# Reading substitutions in a nanobody against a YCII-related protein

The target is a YCII-related domain-containing protein from a Chloroflexota bacterium.

Target sequence: MITNQEDNMKYVLLYHGQAAENDQQRAAGMQAMASWYRQLGTALADGGAPFTGATRTVSSNGAEDGGLGPAPTGYSILEAGSLAEATEIAKGCPLLRSGRKAVLYETFKAM

Starting nanobody, numbered sequentially: QVQLVESGGGSVQAGGSLRLSCAASGSISSFKTVAWFRQAPGKGREGVAVIHVGKRYADAVKGRFTISQDNAKNTLYLQMNSLKPEDTAMYYCAAIKGYLAPSRLFRPEEYDYWGQGTQVTVSS

Predicted complex (target, then binder):
Amino acid sequence: MITNQEDNMKYVLLYHGQAAENDQQRAAGMQAMASWYRQLGTALADGGAPFTGATRTVSSNGAEDGGLGPAPTGYSILEAGSLAEATEIAKGCPLLRSGRKAVLYETFKAM
Amino acid sequence: QVQLVESGGGSVQAGGSLRLSCAASGSISSFKTVAWFRQAPGKGREGVAVIHVGKRYADAVKGRFTISQDNAKNTLYLQMNSLKPEDTAMYYCAAIKGYLAPSRLFRPEEYDYWGQGTQVTVSS
């Protein structure tokens, strides 16, 4: 049985969408994200990175260019005690203010 | 820059209640994590209760202590009921601007702002 009694669950946060921006708006967005990462403190397990957009889908028969379904544009990893806690923390993400969305994936500790 | 000042400590008999207050000189809502710690003589500081995204309590105080925050009064509270002699300690409020990973919530070294403490003494 896998439990989370030690409050060590990680949540993969995948960002979606891309707003068209001028250079001023892009710089402001980057500063807001940096400030948010600092506020997250140790609840930010991995600040992540933006994705280049290059993808490959790999199967037992080989690999094909492209991904499966809507492509995220970047990721971060949060550490929280529950999906509800991770959700409340993620609501502070500045990217959401531009109408973009992020999806949280709850992970569990593998034995 | 931000100062935290505890009050409400004192002496009570076992089974009694006390309410501790921690007044902040700035906006207490600017902190993402606030907590009460305690230190008994000859021991290190231990976490008692934390407000993070939600409220967390040390096992020894669950069901007896309640942490709460009043942003309008810039005050953090600890309601302590059913007090036991083992609750005797200096009680400190603490805060940090950001969030903490759950495993760090009860670790005193993670907190940046500290009050000077208020003594709670519980006689049997």

All structures and outcomes here are computed predictions, with no binding measured.

## 1. G54S/G98K

In the starting nanobody, the first reference, Gly54 in CDR2 has no steady contact and Gly98 in CDR3 grazes target Gln39. The variant outperforms it in silico and becomes the reference. Ser54 hydrogen-bonds to target Glu85, while Lys98 lies against target Gln39 and Gly41. Either side chain may help by reaching surface that glycine cannot.

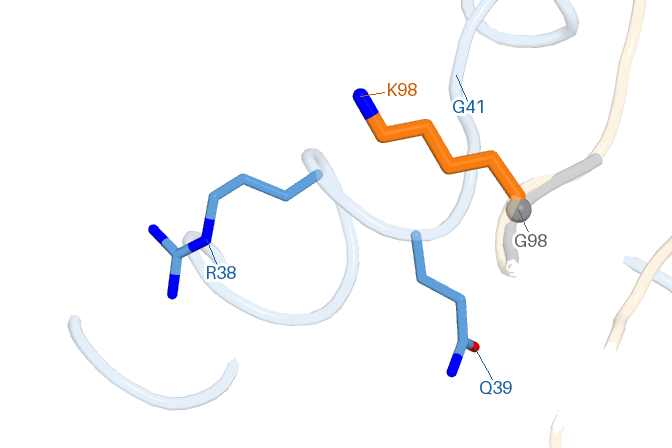
G98K beside target Arg38, Gln39 and Gly41, with the old residue gray, the new one orange and the target blue. Here and below, any dashes link polar atoms that lie close in one sampled model; some don't hold up in repeat predictions, and the text doesn't count them.

## 2. V53Y/K98Y/Y99R

Val53 in CDR2 rests on target Glu85, Glu88 and Ile89, and Lys98 on target Gln39 and Gly41. Binder Tyr99 forms backbone hydrogen bonds with target Gln39 and Thr42 and covers Leu40 and Ile89. Predicted binding is far weaker, and no reliable complex emerges. Crowding at 53 or a charge against the hydrophobic patch could be responsible.

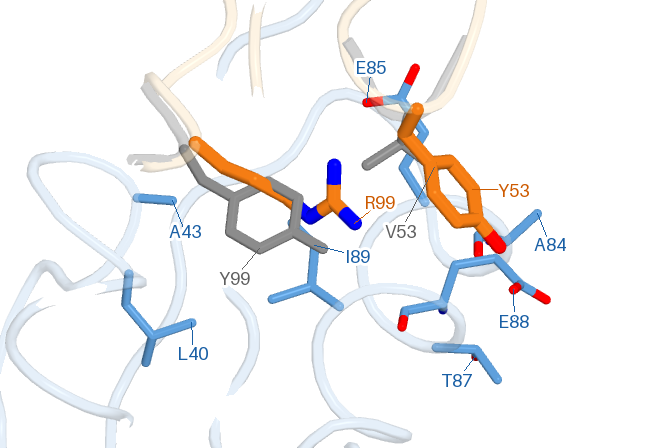
Y99R and V53Y overlaid on the reference pose, near target Leu40, Glu85 and Ile89.

## 3. V53R/P102Y

Binder Val53 meets the target helix bearing Glu85, Glu88 and Ile89, while Pro102 in CDR3 meets strand residues Glu79 and Ala80. The variant underperforms badly in silico. Its placement is uncertain, but both sites may favor compact side chains, despite the acidic partners available to arginine.

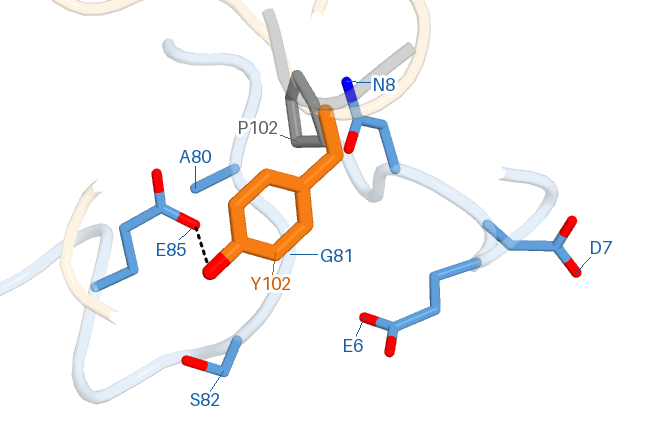
P102Y near target Asp7, Asn8 and Ala80.

## 4. K32L/D59H/K97E

On the binder, Lys32 in CDR1 leans on target Gln39, Lys97 brushes it, and Asp59 has no stable contact. Predicted binding is essentially unchanged, so the reference stays. Leu32 still meets target Gln39, suggesting that this contact needs no positive charge. His59 and Glu97 do not engage the target.

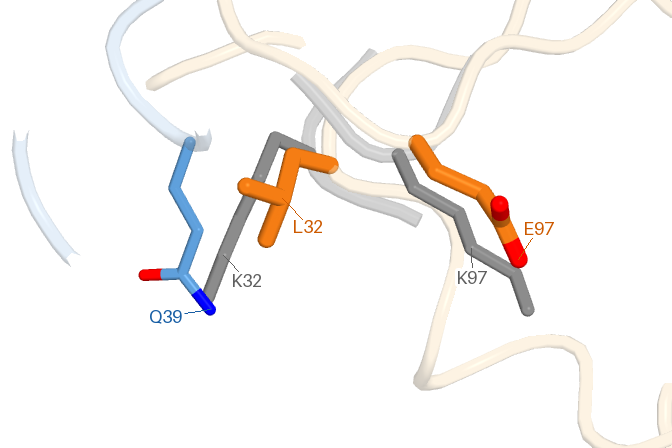
K32L and K97E with target Gln39.

## 5. K97I/A101G/P102R

In CDR3, Lys97 skims target Gln39 and Pro102 sits against target Glu79 and Ala80. Ala101 contacts target Thr42 and Glu79, with a backbone hydrogen bond to the threonine. The substitutions make predicted binding much weaker. No dependable arrangement is found, perhaps because adding glycine and removing proline loosens the loop.

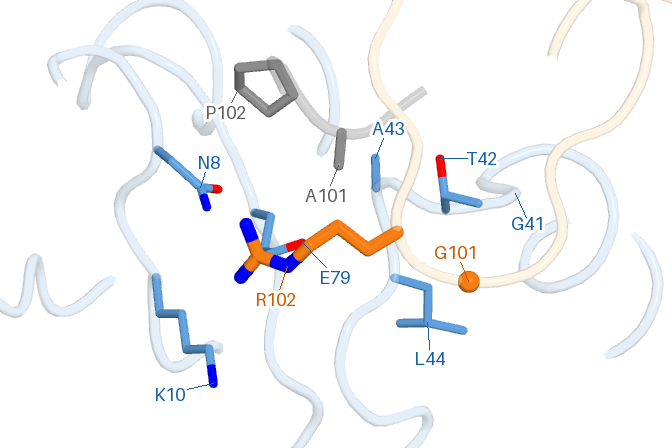
P102R and A101G superimposed on the reference pose, near target Asn8, Thr42 and Glu79.

## 6. R56Y/P102N

Arg56 in CDR2 forms a salt bridge with target Glu85, and Pro102 contacts target Glu79 and Ala80. In silico, this pair falls far below the reference. Tyr56 offers the glutamate only a hydrogen bond, and Asn102 retains only target Ala80. Losing either the charge pair or the proline's fit could be costly.

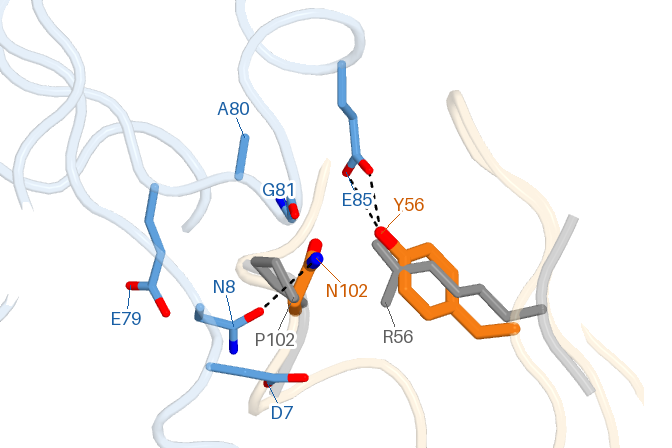
P102N and R56Y near target Glu79, Ala80 and Glu85.

## 7. R56G/E110R

Binder Arg56 pairs with target Glu85, whereas Glu110 in CDR3 only just reaches target Thr42. Modelled binding weakens sharply. Gly56 loses contact, Arg110 remains peripheral, and new hydrogen bonds from binder Ser103 to target Asn8 do not compensate. The missing salt bridge is the likelier cause, though it is not tested alone.

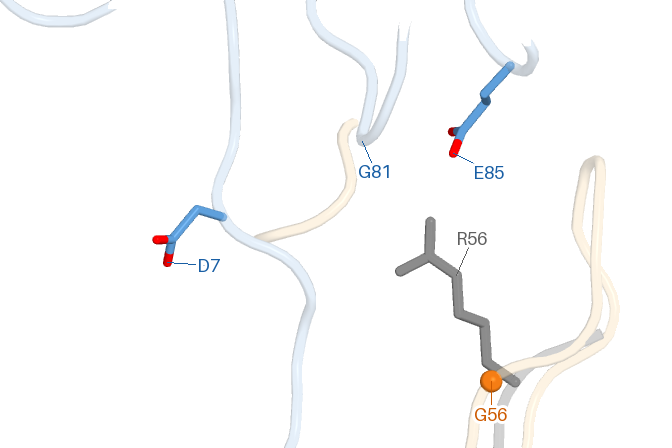
R56G near target Asp7, Gly81 and Glu85.

## 8. K32S/Y99T/L100G

Binder Lys32 contacts target Gln39, Tyr99 spans target Leu40 and Ile89, and Leu100 grazes target Leu40, Thr42 and Ala43. The variant underperforms by a wide margin in silico and cannot be placed reliably. Shrinking all three side chains plausibly removes packing surface and support for CDR3.

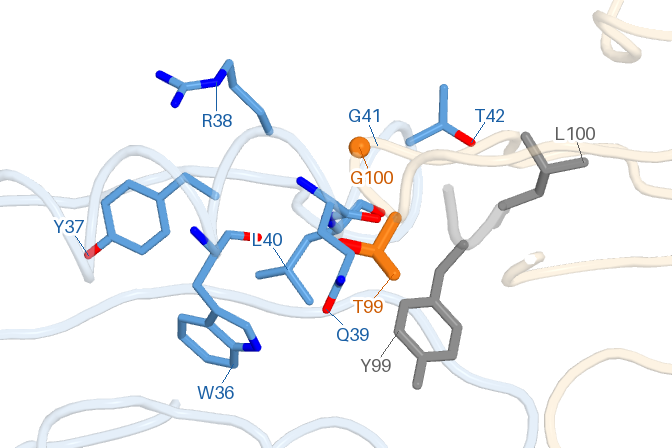
Y99T and L100G overlaid on the reference pose, near target Gln39, Leu40 and Thr42.

## 9. K98D/R104K

In CDR3, Lys98 lies along target Gln39 and Gly41, and Arg104 against target Thr42. Predicted binding drops steeply. Asp98 keeps target Gln39 but loses Gly41, while Lys104 preserves the threonine contact. A short carboxylate may substitute poorly for lysine's long hydrocarbon stem, although R104K could also contribute.

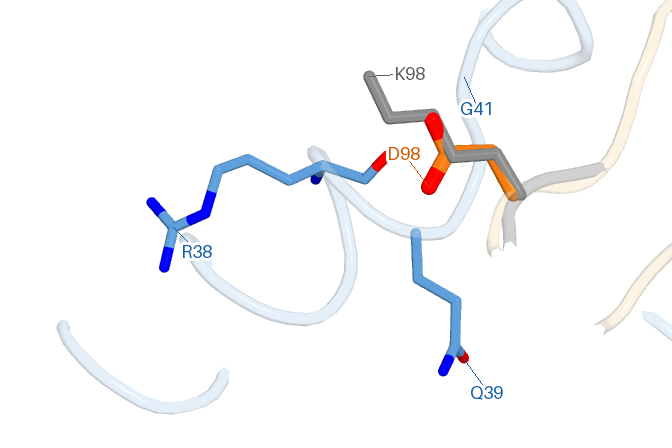
K98D beside target Arg38, Gln39 and Gly41.

## 10. L100T/A101S

Binder Leu100 lightly touches target Leu40, Thr42 and Ala43, while Ala101 nestles against target Thr42 and Glu79. Computed binding is much weaker. The same contacts persist, including the backbone hydrogen bond, so they do not explain the loss. One possibility is that the added hydroxyls are costly to bury.

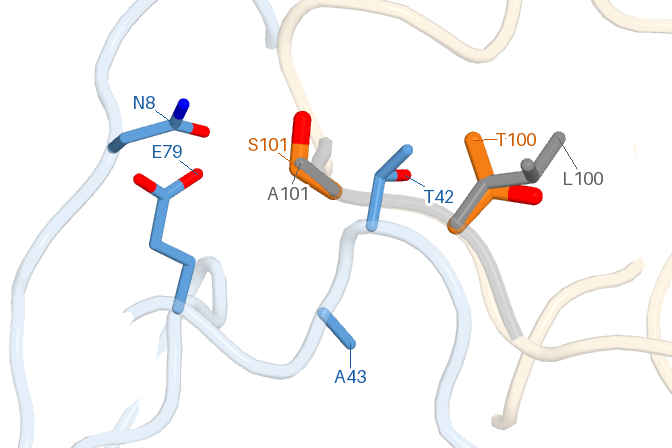
A101S and L100T near target Thr42, Ala43 and Glu79.

## 11. K32Y/K97N/K98T

All three binder lysines meet target Gln39, Lys97 only faintly, and Lys98 also reaches target Gly41. The variant underperforms in silico. Tyr32 gains a hydrogen bond to the glutamine, Asn97 disengages, and Thr98 keeps both partners. These contacts offer no clear cause, but they show that an extra hydrogen bond need not improve a design.

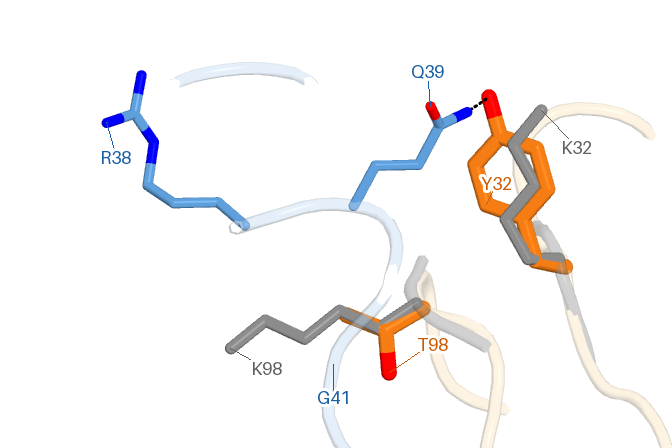
K98T and K32Y beside target Arg38, Gln39 and Gly41.

## 12. V34M/H52S/K97E

Val34 in CDR1 has no steady target contact, His52 in CDR2 grazes target Ile89, and Lys97 skims target Gln39. Predicted binding is stronger, and this variant becomes the reference. Met34 and Ser52 make no lasting contact and Glu97 stays marginal, but binder Ser54 now also presses against target Glu85. The benefit may be indirect, through a settling of CDR2, and no single substitution can be credited.

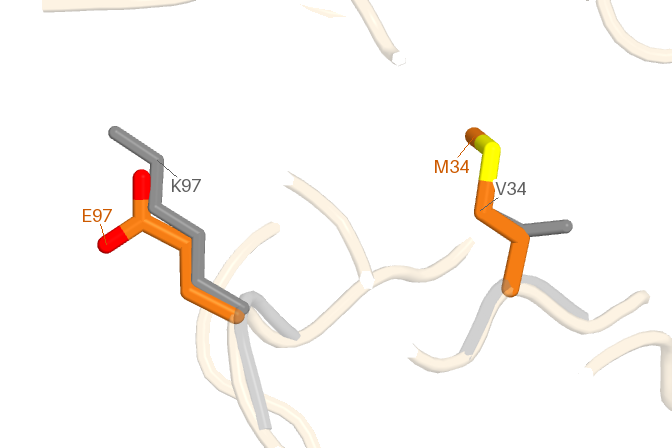
K97E and V34M, with no target residue near enough to draw.

## 13. R56I/Y99R/R104S

Binder Arg56 pairs with target Glu85, Tyr99 covers target Leu40 and Ile89, and Arg104 meets target Thr42. The variant greatly underperforms the new reference in silico, with no trustworthy placement. Removing the salt bridge while putting a charge on the hydrophobic patch probably undermines both loops' hold.

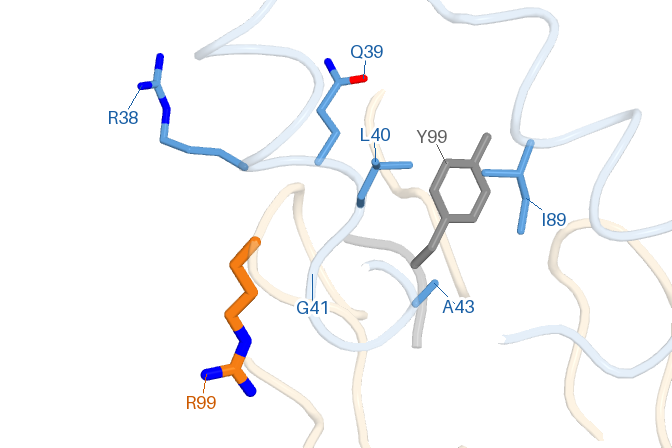
Y99R superimposed on the reference pose, near target Gln39, Leu40 and Ile89.

## 14. V53L/R56S/Y99F

Binder Val53 contacts target Glu85, Glu88 and Ile89, Arg56 bridges to target Glu85, and Tyr99 rests on target Leu40 and Ile89. Far weaker binding is predicted. Leu53 and Ser56 both lose target Glu85, while Phe99 keeps the backbone bond to target Gln39 and the Leu40 contact but loses Ile89. The salt bridge may matter most, yet even the conservative substitutions shed contacts.

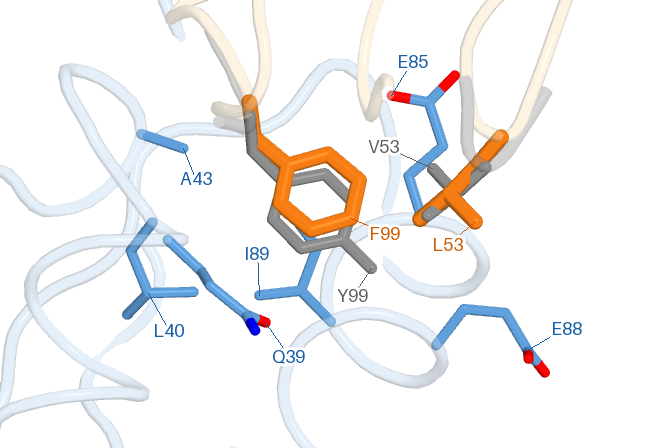
Y99F and V53L near target Leu40, Glu85, Glu88 and Ile89.

## 15. S30N/K32L/E110D

Binder Ser30 has no stable partner, Lys32 leans on target Gln39, and Glu110 brushes target Thr42. The variant roughly matches the reference in silico and is not carried forward. Each replacement mirrors its predecessor's contacts, suggesting tolerant positions.

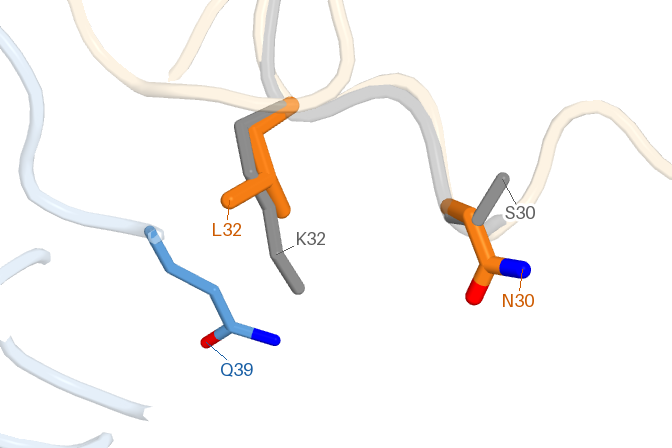
K32L and S30N with target Gln39.

## 16. D59H/E110D

Binder Asp59 does not engage the target, and Glu110 scarcely reaches target Thr42. Predicted binding holds about level, leaving the reference in place. His59 finds no partner and Asp110 stays marginal, so both probably contribute little.

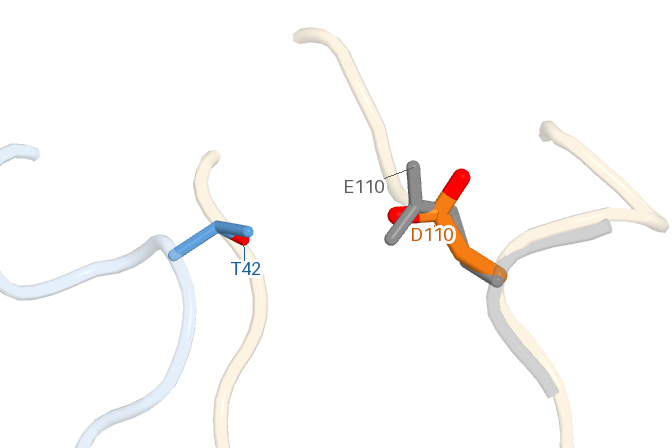
E110D near target Thr42.

## 17. V53N/Y99I/P102L

Binder Val53 sits on target Glu85, Glu88 and Ile89, Tyr99 on target Leu40 and Ile89, and Pro102 on target Asn8, Glu79 and Ala80. In silico, the variant underperforms heavily. No convincing complex forms, possibly because of added polarity at 53, the lost aromatic ring at 99 or a freer backbone at 102.

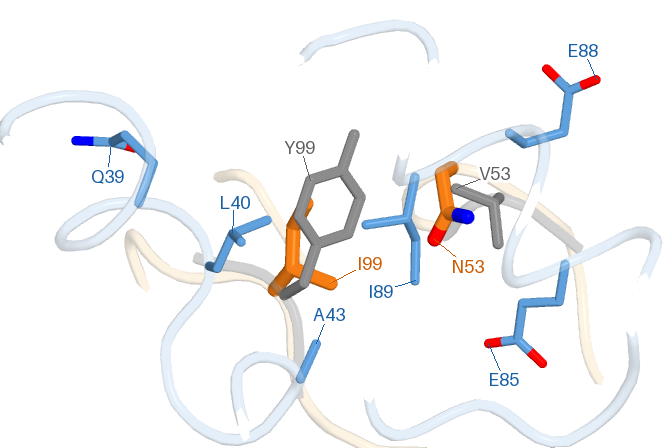
Y99I and V53N near target Leu40, Glu85 and Ile89.

## 18. K32L/E110D

Binder Lys32 rests against target Gln39, and Glu110 grazes target Thr42. There is no appreciable change in predicted binding, and the reference stands. Leu32 and Asp110 reproduce those contacts, consistent with leucine standing in for lysine's hydrocarbon stem.

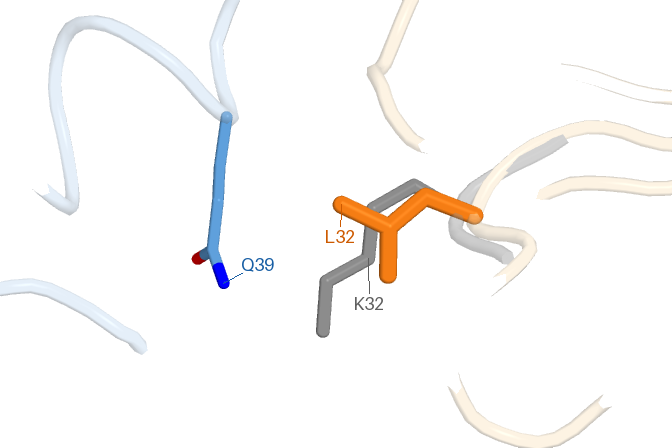
K32L beside target Gln39.

## What this target wants from a binder

The best design is variant 12, carrying V34M/H52S/G54S/K97E/G98K. It far outperforms the starting nanobody in silico, and its interface is predicted with moderate confidence.

Final sequence: QVQLVESGGGSVQAGGSLRLSCAASGSISSFKTMAWFRQAPGKGREGVAVISVSKRYADAVKGRFTISQDNAKNTLYLQMNSLKPEDTAMYYCAAIEKYLAPSRLFRPEEYDYWGQGTQVTVSS

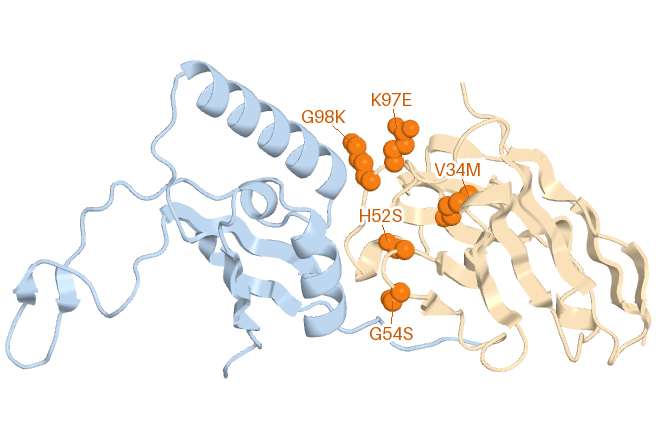
The final complex, with the target pale blue, the binder pale orange and substituted side chains as orange spheres.

The predictions favor a CDR2 that meets the target helix around Glu85 with a compact hydrophobic Val53, a small hydrogen-bonding Ser54 and a positively charged Arg56. In CDR3, they favor a long Lys98 along target Gln39 and Gly41, an aromatic Tyr99 over target Leu40 and Ile89, a small Ala101 against target Thr42, and a rigid Pro102 on target Glu79 and Ala80. Binder Leu100 and Arg104 are best retained, and Met34, Ser52 and Glu97 help as a set. Because substitutions always come in groups, these individual roles remain inferences.

Binder positions 30, 32, 59 and 110 tolerate some change without predicted gain. The predictions argue against removing the Arg56 salt bridge, enlarging Val53, replacing Lys98, Tyr99 or Pro102, or putting glycine or hydroxyl-bearing residues at binder positions 100 and 101.